The site on isopentenyl-diphosphate delta-isomerase posed a problem of mixed chemistry: a binder had to cover a patch of aromatic and aliphatic side chains while accommodating the charged groups and loop backbone around it. All structures and binding outcomes described here were computed, and none was measured.

Target sequence: MNTHDNDDELLVLVDENDVEIGVLDKTSVHKTGVLHRAFSVFIFNSMGFLMLQRRALQKYHSPGLWSNTCCSHPRKGEDIKSAGTRRIAEEMGLKCPLNFAFSFTYRAELENGLIEHEFDHVYFGFTDKIPKPNPDEVMDWKLISMRELQKDILAHPDNYTEWLKICLAKVVEHLDEK

Starting binder sequence: SEEEEDIEENKRFQRRILNFFLALAERRAARAAAGEDAEPDEDDEDERLDAKYGGMSPEENAALIALARRYLAGLDQ

A model of the two together, with the target as the first chain:
């Protein structure tokens, strides 16, 4: 069954401790910037290259931009790791075990006055398998070394989603702390 | 040279991410060996959060250990 961005999608609202406090439709969430539950997946291959997706042109926000492997939201009542596994399969046509890394809260202003404000659960995956992206959601994919990605973000920041730029810094910081 | 520095930085990152997966998977295996009632160390934030959000089967976890060790050994060649 296809999943897609639409105005009827309900997002799970949370407080700063990730305690559920309600639900709200996707459009209202992004207009008001209320804090909601989300996840971000970073899949690496054996060479340490990150698998990126390029968001399809029909996506509600940030169309055509490069992002980490998968970012989305759990449904109400859905386990966050299960939501990550489901969306990777739906968006990238890939099965990959996920490993929780860390969580953090961020707020970013997007185009047209929209706001992302997420309690984000970050997962790492490891596979050498090739994705089969769903063209309704993902228009392109690639593998890129972290050094090359960081350099390209500096040179061409407008090619990348705001959340990738924020979250990548956290990923590097998290790995350096170990 | 810049090219040589990029190669070395990429190898350093590759090693860090492989070590992340290996350390995480080894902690899971150690917790499982301690018995089903073992609690994560509350002073180890990584272990506490993995226990809360983890869900990998023992078979998947063993495969992750084997793969990470194999690729780390390859970097030492």

The starting design, a 77-residue minibinder, laid its first helix across target F44, F124, F126 and L175, with its other two helices making flanking contacts. Each variant was built on, and compared with, the best design so far, called the parent. Edits always refer to the binder.

The first variant, Y71M, replaced a third-helix tyrosine that lay against target S46 and F126 and hydrogen-bonded to target D128. It ranked higher and became the parent. Methionine kept both packing contacts without the hydrogen bond, and the pose shifted, bringing binder E9 into a salt bridge with target R147 and binder N10 to the backbone of target M47. A flexible side chain may have let the binder settle differently.

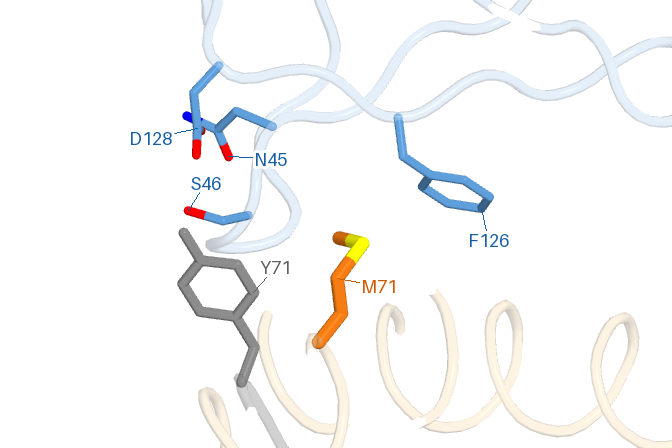
Y71M near target S46, F126 and D128, with the old side chain gray, the new one orange and target residues blue. Only one of the repeated predictions is pictured each time, with dashes for its possible hydrogen bonds; only those that persist from model to model count as bonds in the text.

D6K and L75F were made together. In the first helix, D6 had hydrogen-bonded to target S145 and rested against R147, while L75, near the binder's end, had only grazed target S46 and M47. Predicted binding was weaker. K6 lost the hydrogen bond and scarcely reached R147, and F75 remained marginal. A positive charge beside arginine was a plausible liability, although the edits were not separated.

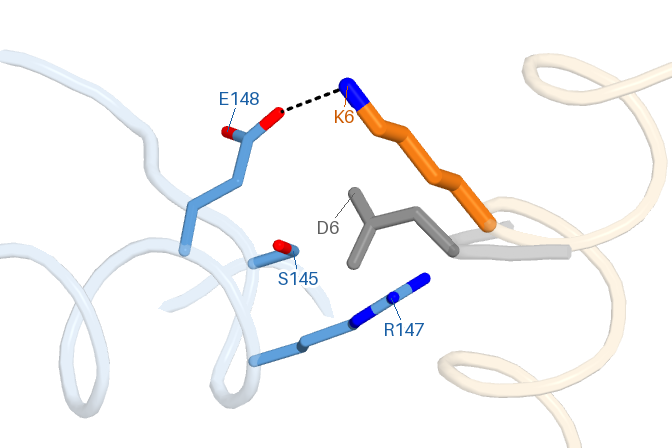
D6K near target S145, R147 and E148.

L75F was next paired with Q14K, at a first-helix glutamine that had touched target G48 and hydrogen-bonded to the N45 backbone. The modelled interaction got much weaker. K14 bonded to the target S46 backbone instead and contacted M47 and G48, while F75 had no stable contact. Placing a charge near target F44 and F126 may have been costly, but either edit could have contributed.

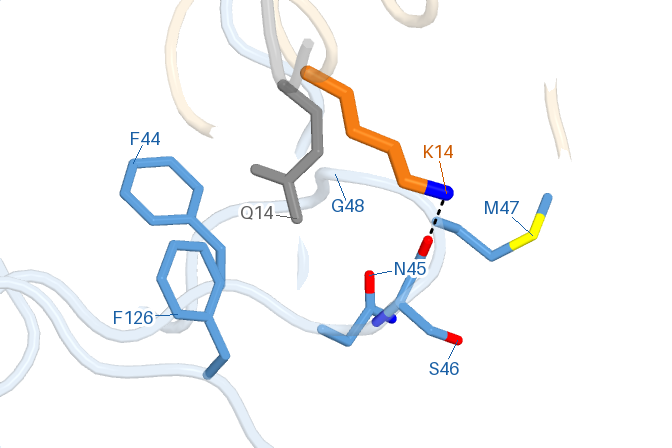
Q14K near target F44, the N45–G48 segment and F126.

Another variant combined E9F with Q14W, replacing the first-helix salt bridge to target R147 and the glutamine's bond to the N45 backbone. Its rank was essentially unchanged, and the parent stayed. F9 lay against target M146, R147 and Q150, and W14 spread over F44, S46, M47, G48 and F126. The added nonpolar contact may have offset the lost polar bonds, which included two from binder N10 to the target backbone.

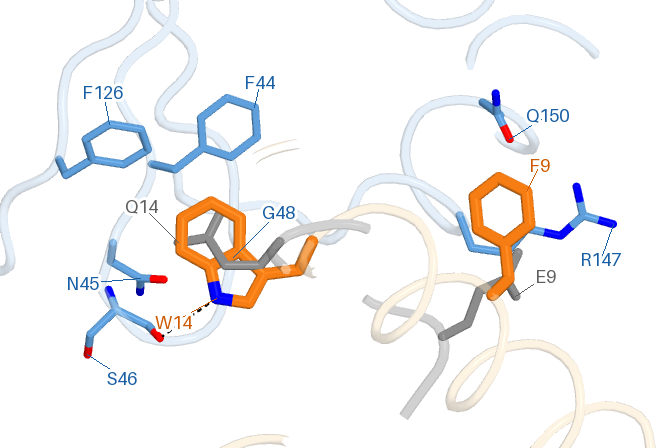
Q14W and E9F near target F44, S46, G48, F126, R147 and Q150.

E5R and N10L also altered the first helix. E5 had only brushed target R147, whereas N10 had hydrogen-bonded to the backbone of target M47, G48 and M146. The pair was predicted to diminish binding. L10 contacted target M47, G48, F49 and S145 but had no amide to offer their backbone, and R5 put a like charge near R147. Both were plausible costs.

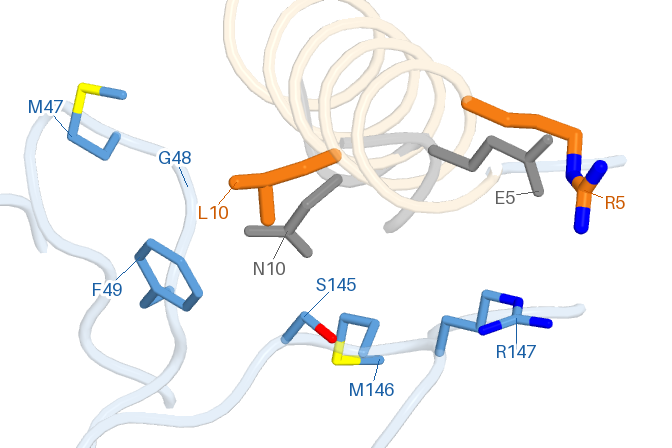
N10L and E5R near target M47, G48, F49, S145, M146 and R147.

E60D shortened a third-helix glutamate that had made slight contact with target K81. This variant ranked lower. D60 met target P97 in a shifted pose, where binder N10 lost its bonds to the target M47 and G48 backbone. The loss may have reflected that rearrangement more than the local contact.

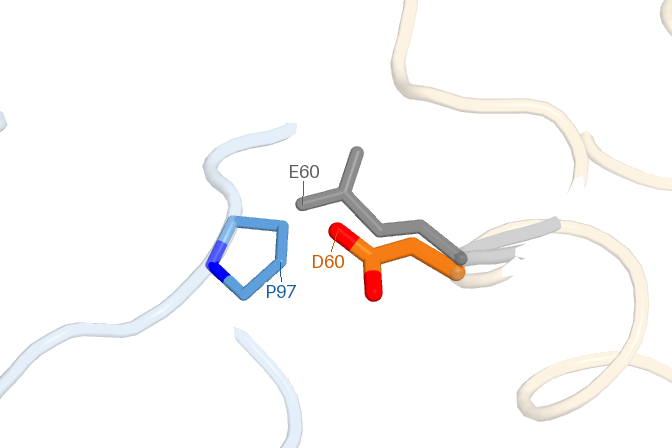
E60D near target P97, with the old binder laid onto the new pose.

K11P changed a first-helix lysine that had just reached target M47. Predicted binding was far weaker. P11 made no lasting contact, the pose moved, and neighboring N10 lost its bond to the target G48 backbone. Proline cannot donate a helical hydrogen bond, so it probably distorted the main binding helix.

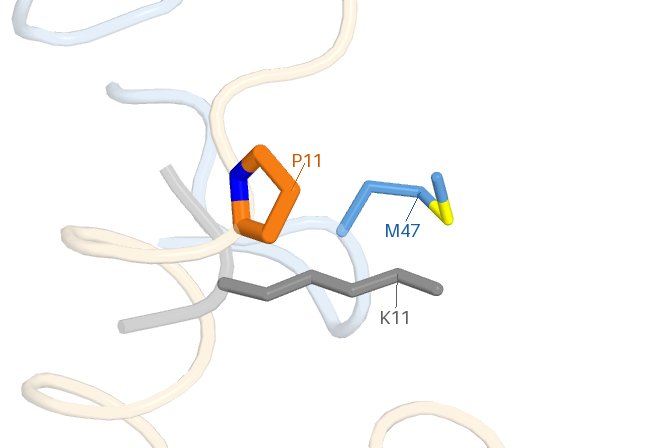
K11P near target M47.

F21W enlarged a first-helix ring seated among target N99, F100, A101, F124 and F126. The variant ranked far below the parent. Tryptophan reached target G125 but lost F100 and A101, and binder L67 came off target F126. The space apparently suited phenylalanine's smaller ring, and extra bulk may have displaced the surrounding packing.

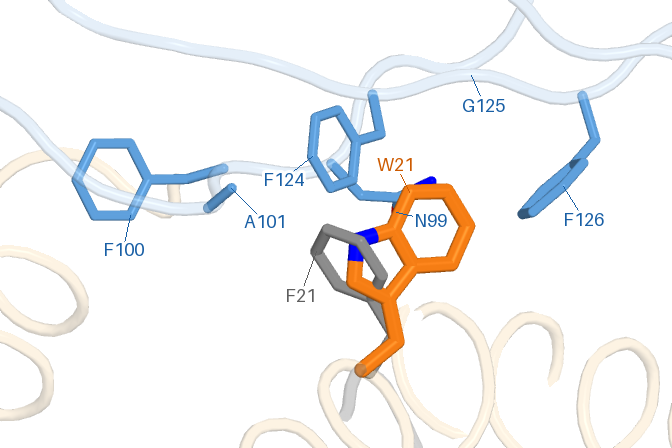
F21W near target N99, F100, A101, F124, G125 and F126.

L18M and G54P replaced a first-helix leucine resting on target F126 and a loop glycine at the edge of target F100. The modelled interaction weakened. M18 retained F126, P54 only skimmed target L98 and N99, and the pose shifted, breaking the salt bridge from binder E9 to target R147. Proline may have restricted the loop, though its effect was not isolated.

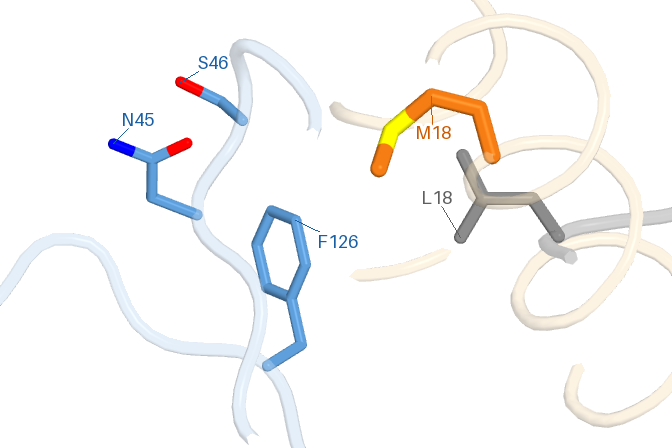
L18M near target N45, S46 and F126.

E5Q and Q14E exchanged acid and amide at two sites, one just within reach of target R147 and the other bonded to the target N45 backbone. They were predicted to diminish binding sharply. Q5 had no persistent contact, while E14 touched target M47 and G48 and bonded to the G48 backbone. As with lysine, a charge at position 14 may have been poorly accommodated, but again a second edit was present.

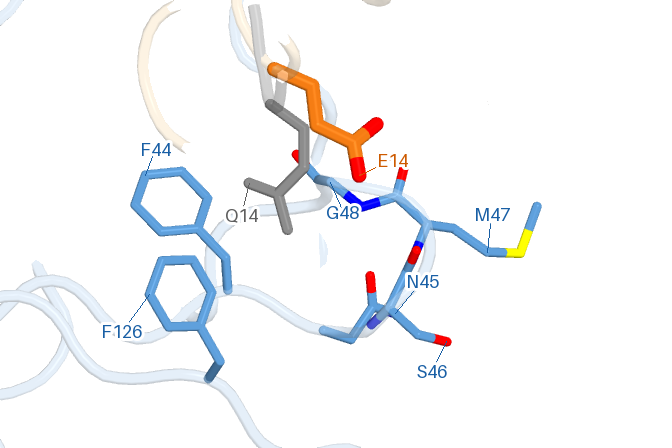
Q14E near target F44, the N45–G48 segment and F126.

E9D shortened the glutamate that both leaned on target R147 and formed a salt bridge with it. Predicted binding was about the same, so the edit was not kept. Aspartate preserved the salt bridge without the packing, suggesting that side-chain length mattered little here.

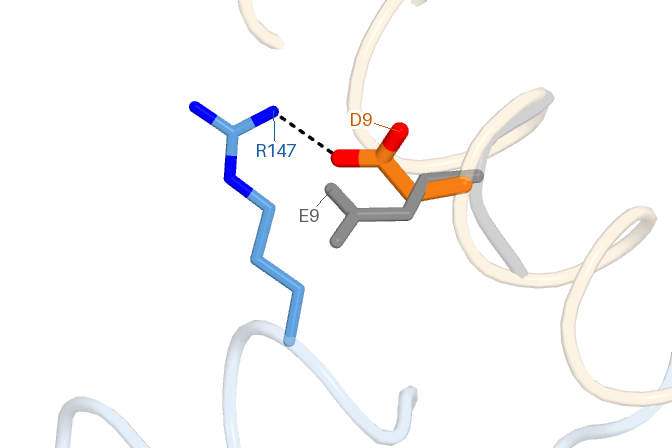
E9D near target R147.

D6E was combined with L49R. D6 had engaged target S145 and R147, and L49, in the second helix, had covered target F100 and F102. The variant ranked level with the parent and was set aside. In a shifted pose, E6 formed a salt bridge with target R147 but approached the like charge of E148, and R49 left the rings for a glancing contact with K81. Gains and losses may have cancelled.

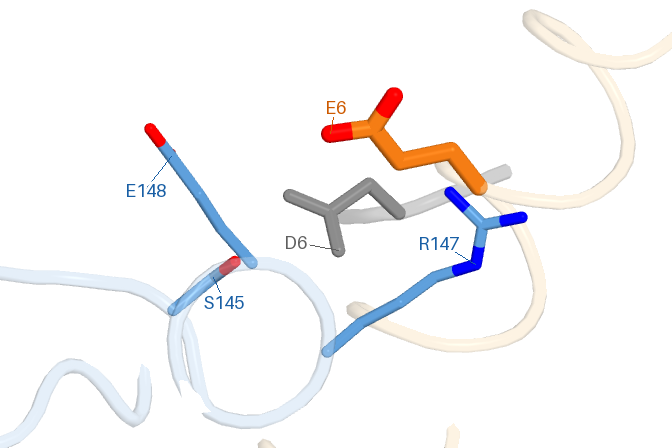
D6E near target S145, R147 and E148.

D6E was then tried with I17L, at a first-helix isoleucine surrounded by target F44, F124, F126 and L175. This combination ranked lower. E6 kept the target S145 and R147 contacts, again close to E148, and L17 retained all four partners. The contacts did not clearly explain the result. Since D6E had also appeared in a neutral variant, leucine's different branching was a suspect, though an unproven one.

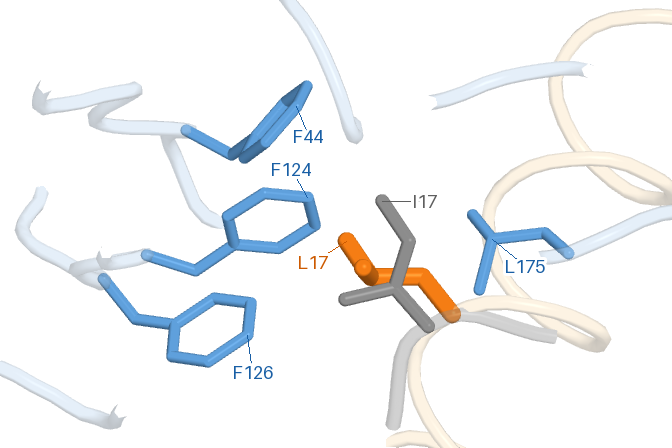
I17L near target F44, F124, F126 and L175.

Q14F and A23D replaced the glutamine bonded to the target N45 backbone and a first-helix alanine with no regular target contact. The modelled interaction got stronger, and this variant became the parent. F14 fitted against target F44, S46, M47, G48 and F126, while D23 stayed clear of the target. The ring probably extended the hydrophobic interface and, unlike in the tryptophan variant, binder N10 kept its backbone bonds. A contribution from A23D could not be excluded.

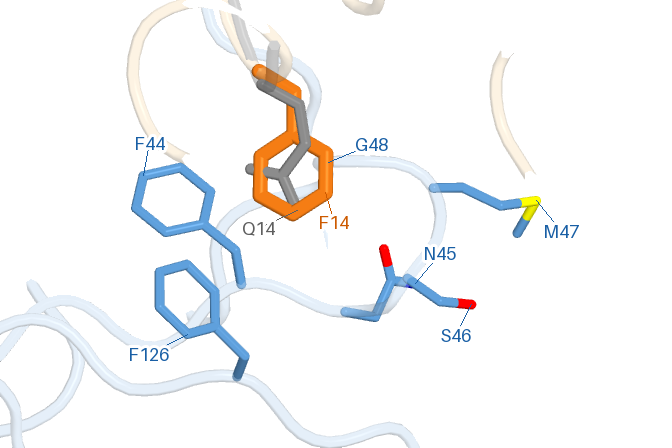
Q14F near target F44, the N45–G48 segment and F126.

L64F enlarged a third-helix leucine lying against target N99. The ranking hardly moved, and the edit was dropped. F64 kept N99 and reached target F126, but binder L67 lost its own contact with that ring, so one contact seemed simply to replace another.

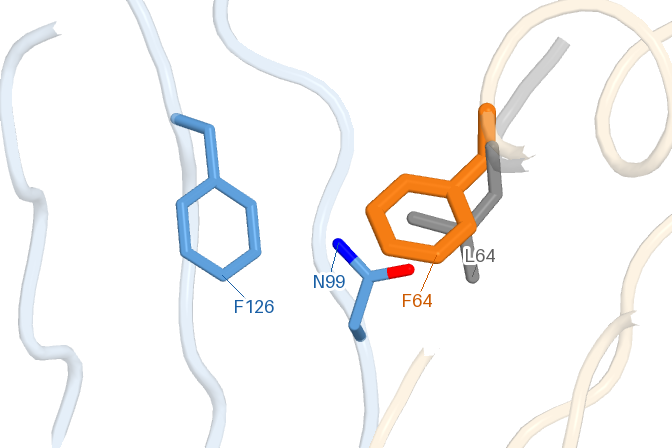
L64F near target N99 and F126.

E3L changed a glutamate near the binder's N-terminus that had no consistent target partner. Predicted binding was similar, and the parent was retained. Leucine likewise found no partner, which probably explained the lack of effect.

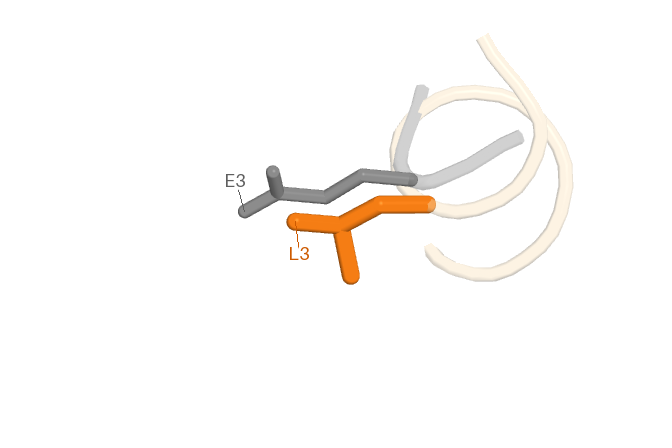
E3L, with no target residue close enough to be drawn.

E42P and L64F combined an edit to a loop glutamate out of contact with the target and one to the leucine beside target N99. Neither a gain nor a loss was predicted, and the pair was not adopted. P42 remained off the interface, and F64 again took over target F126 from binder L67. The result matched L64F alone, suggesting that this loop tolerated proline.

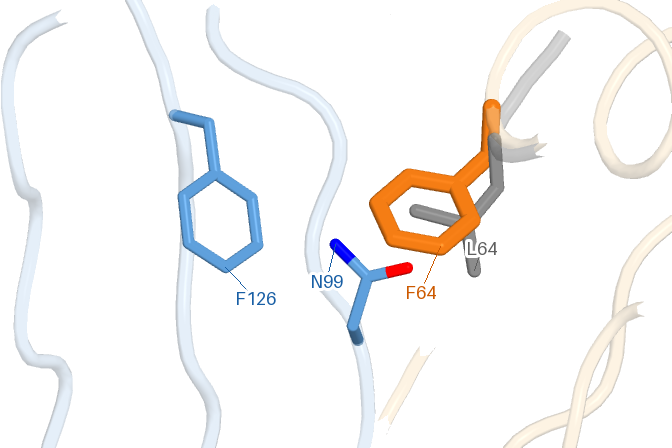
L64F near target N99 and F126.

The best design overall carried Y71M, Q14F and A23D. It ranked higher than the start, and its interface was predicted with confidence.

Final binder sequence: SEEEEDIEENKRFFRRILNFFLDLAERRAARAAAGEDAEPDEDDEDERLDAKYGGMSPEENAALIALARRMLAGLDQ

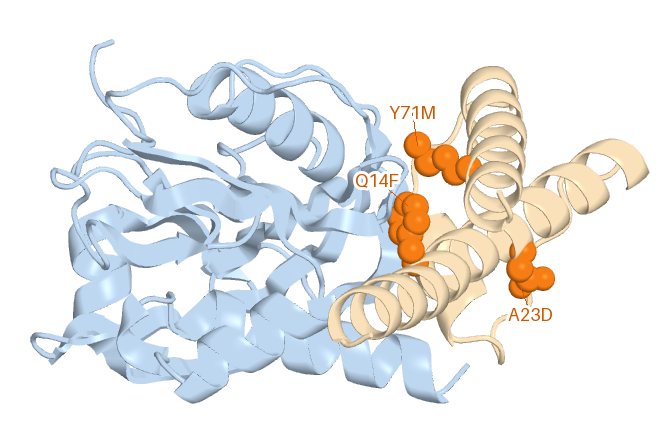
The final complex, with the target pale blue, the binder pale orange and side chains that differ from the start shown as orange spheres.

The predictions favored an intact first helix presenting binder F13, F14, I17, L18, F20 and F21 to the hydrophobic surface around target F44, A101, F124, F126 and L175. Fit appeared to matter more than bulk: phenylalanine was preferred to tryptophan at 21, the best design had phenylalanine at 14 and isoleucine at 17, and methionine was preferred to tyrosine at 71. At the polar rim, the favored arrangement used an asparagine at 10 to bond to the target backbone and acids at 6 and 9 beside target S145 and R147. Binder R16 and D46 paired with target D176 and K178, although neither was varied.

The predictions argued most directly against proline at 11, tryptophan at 21 and shortening E60. Evidence from paired edits also advised against charge at 14, positive residues near target R147, a hydrophobic replacement for N10 and proline at 54.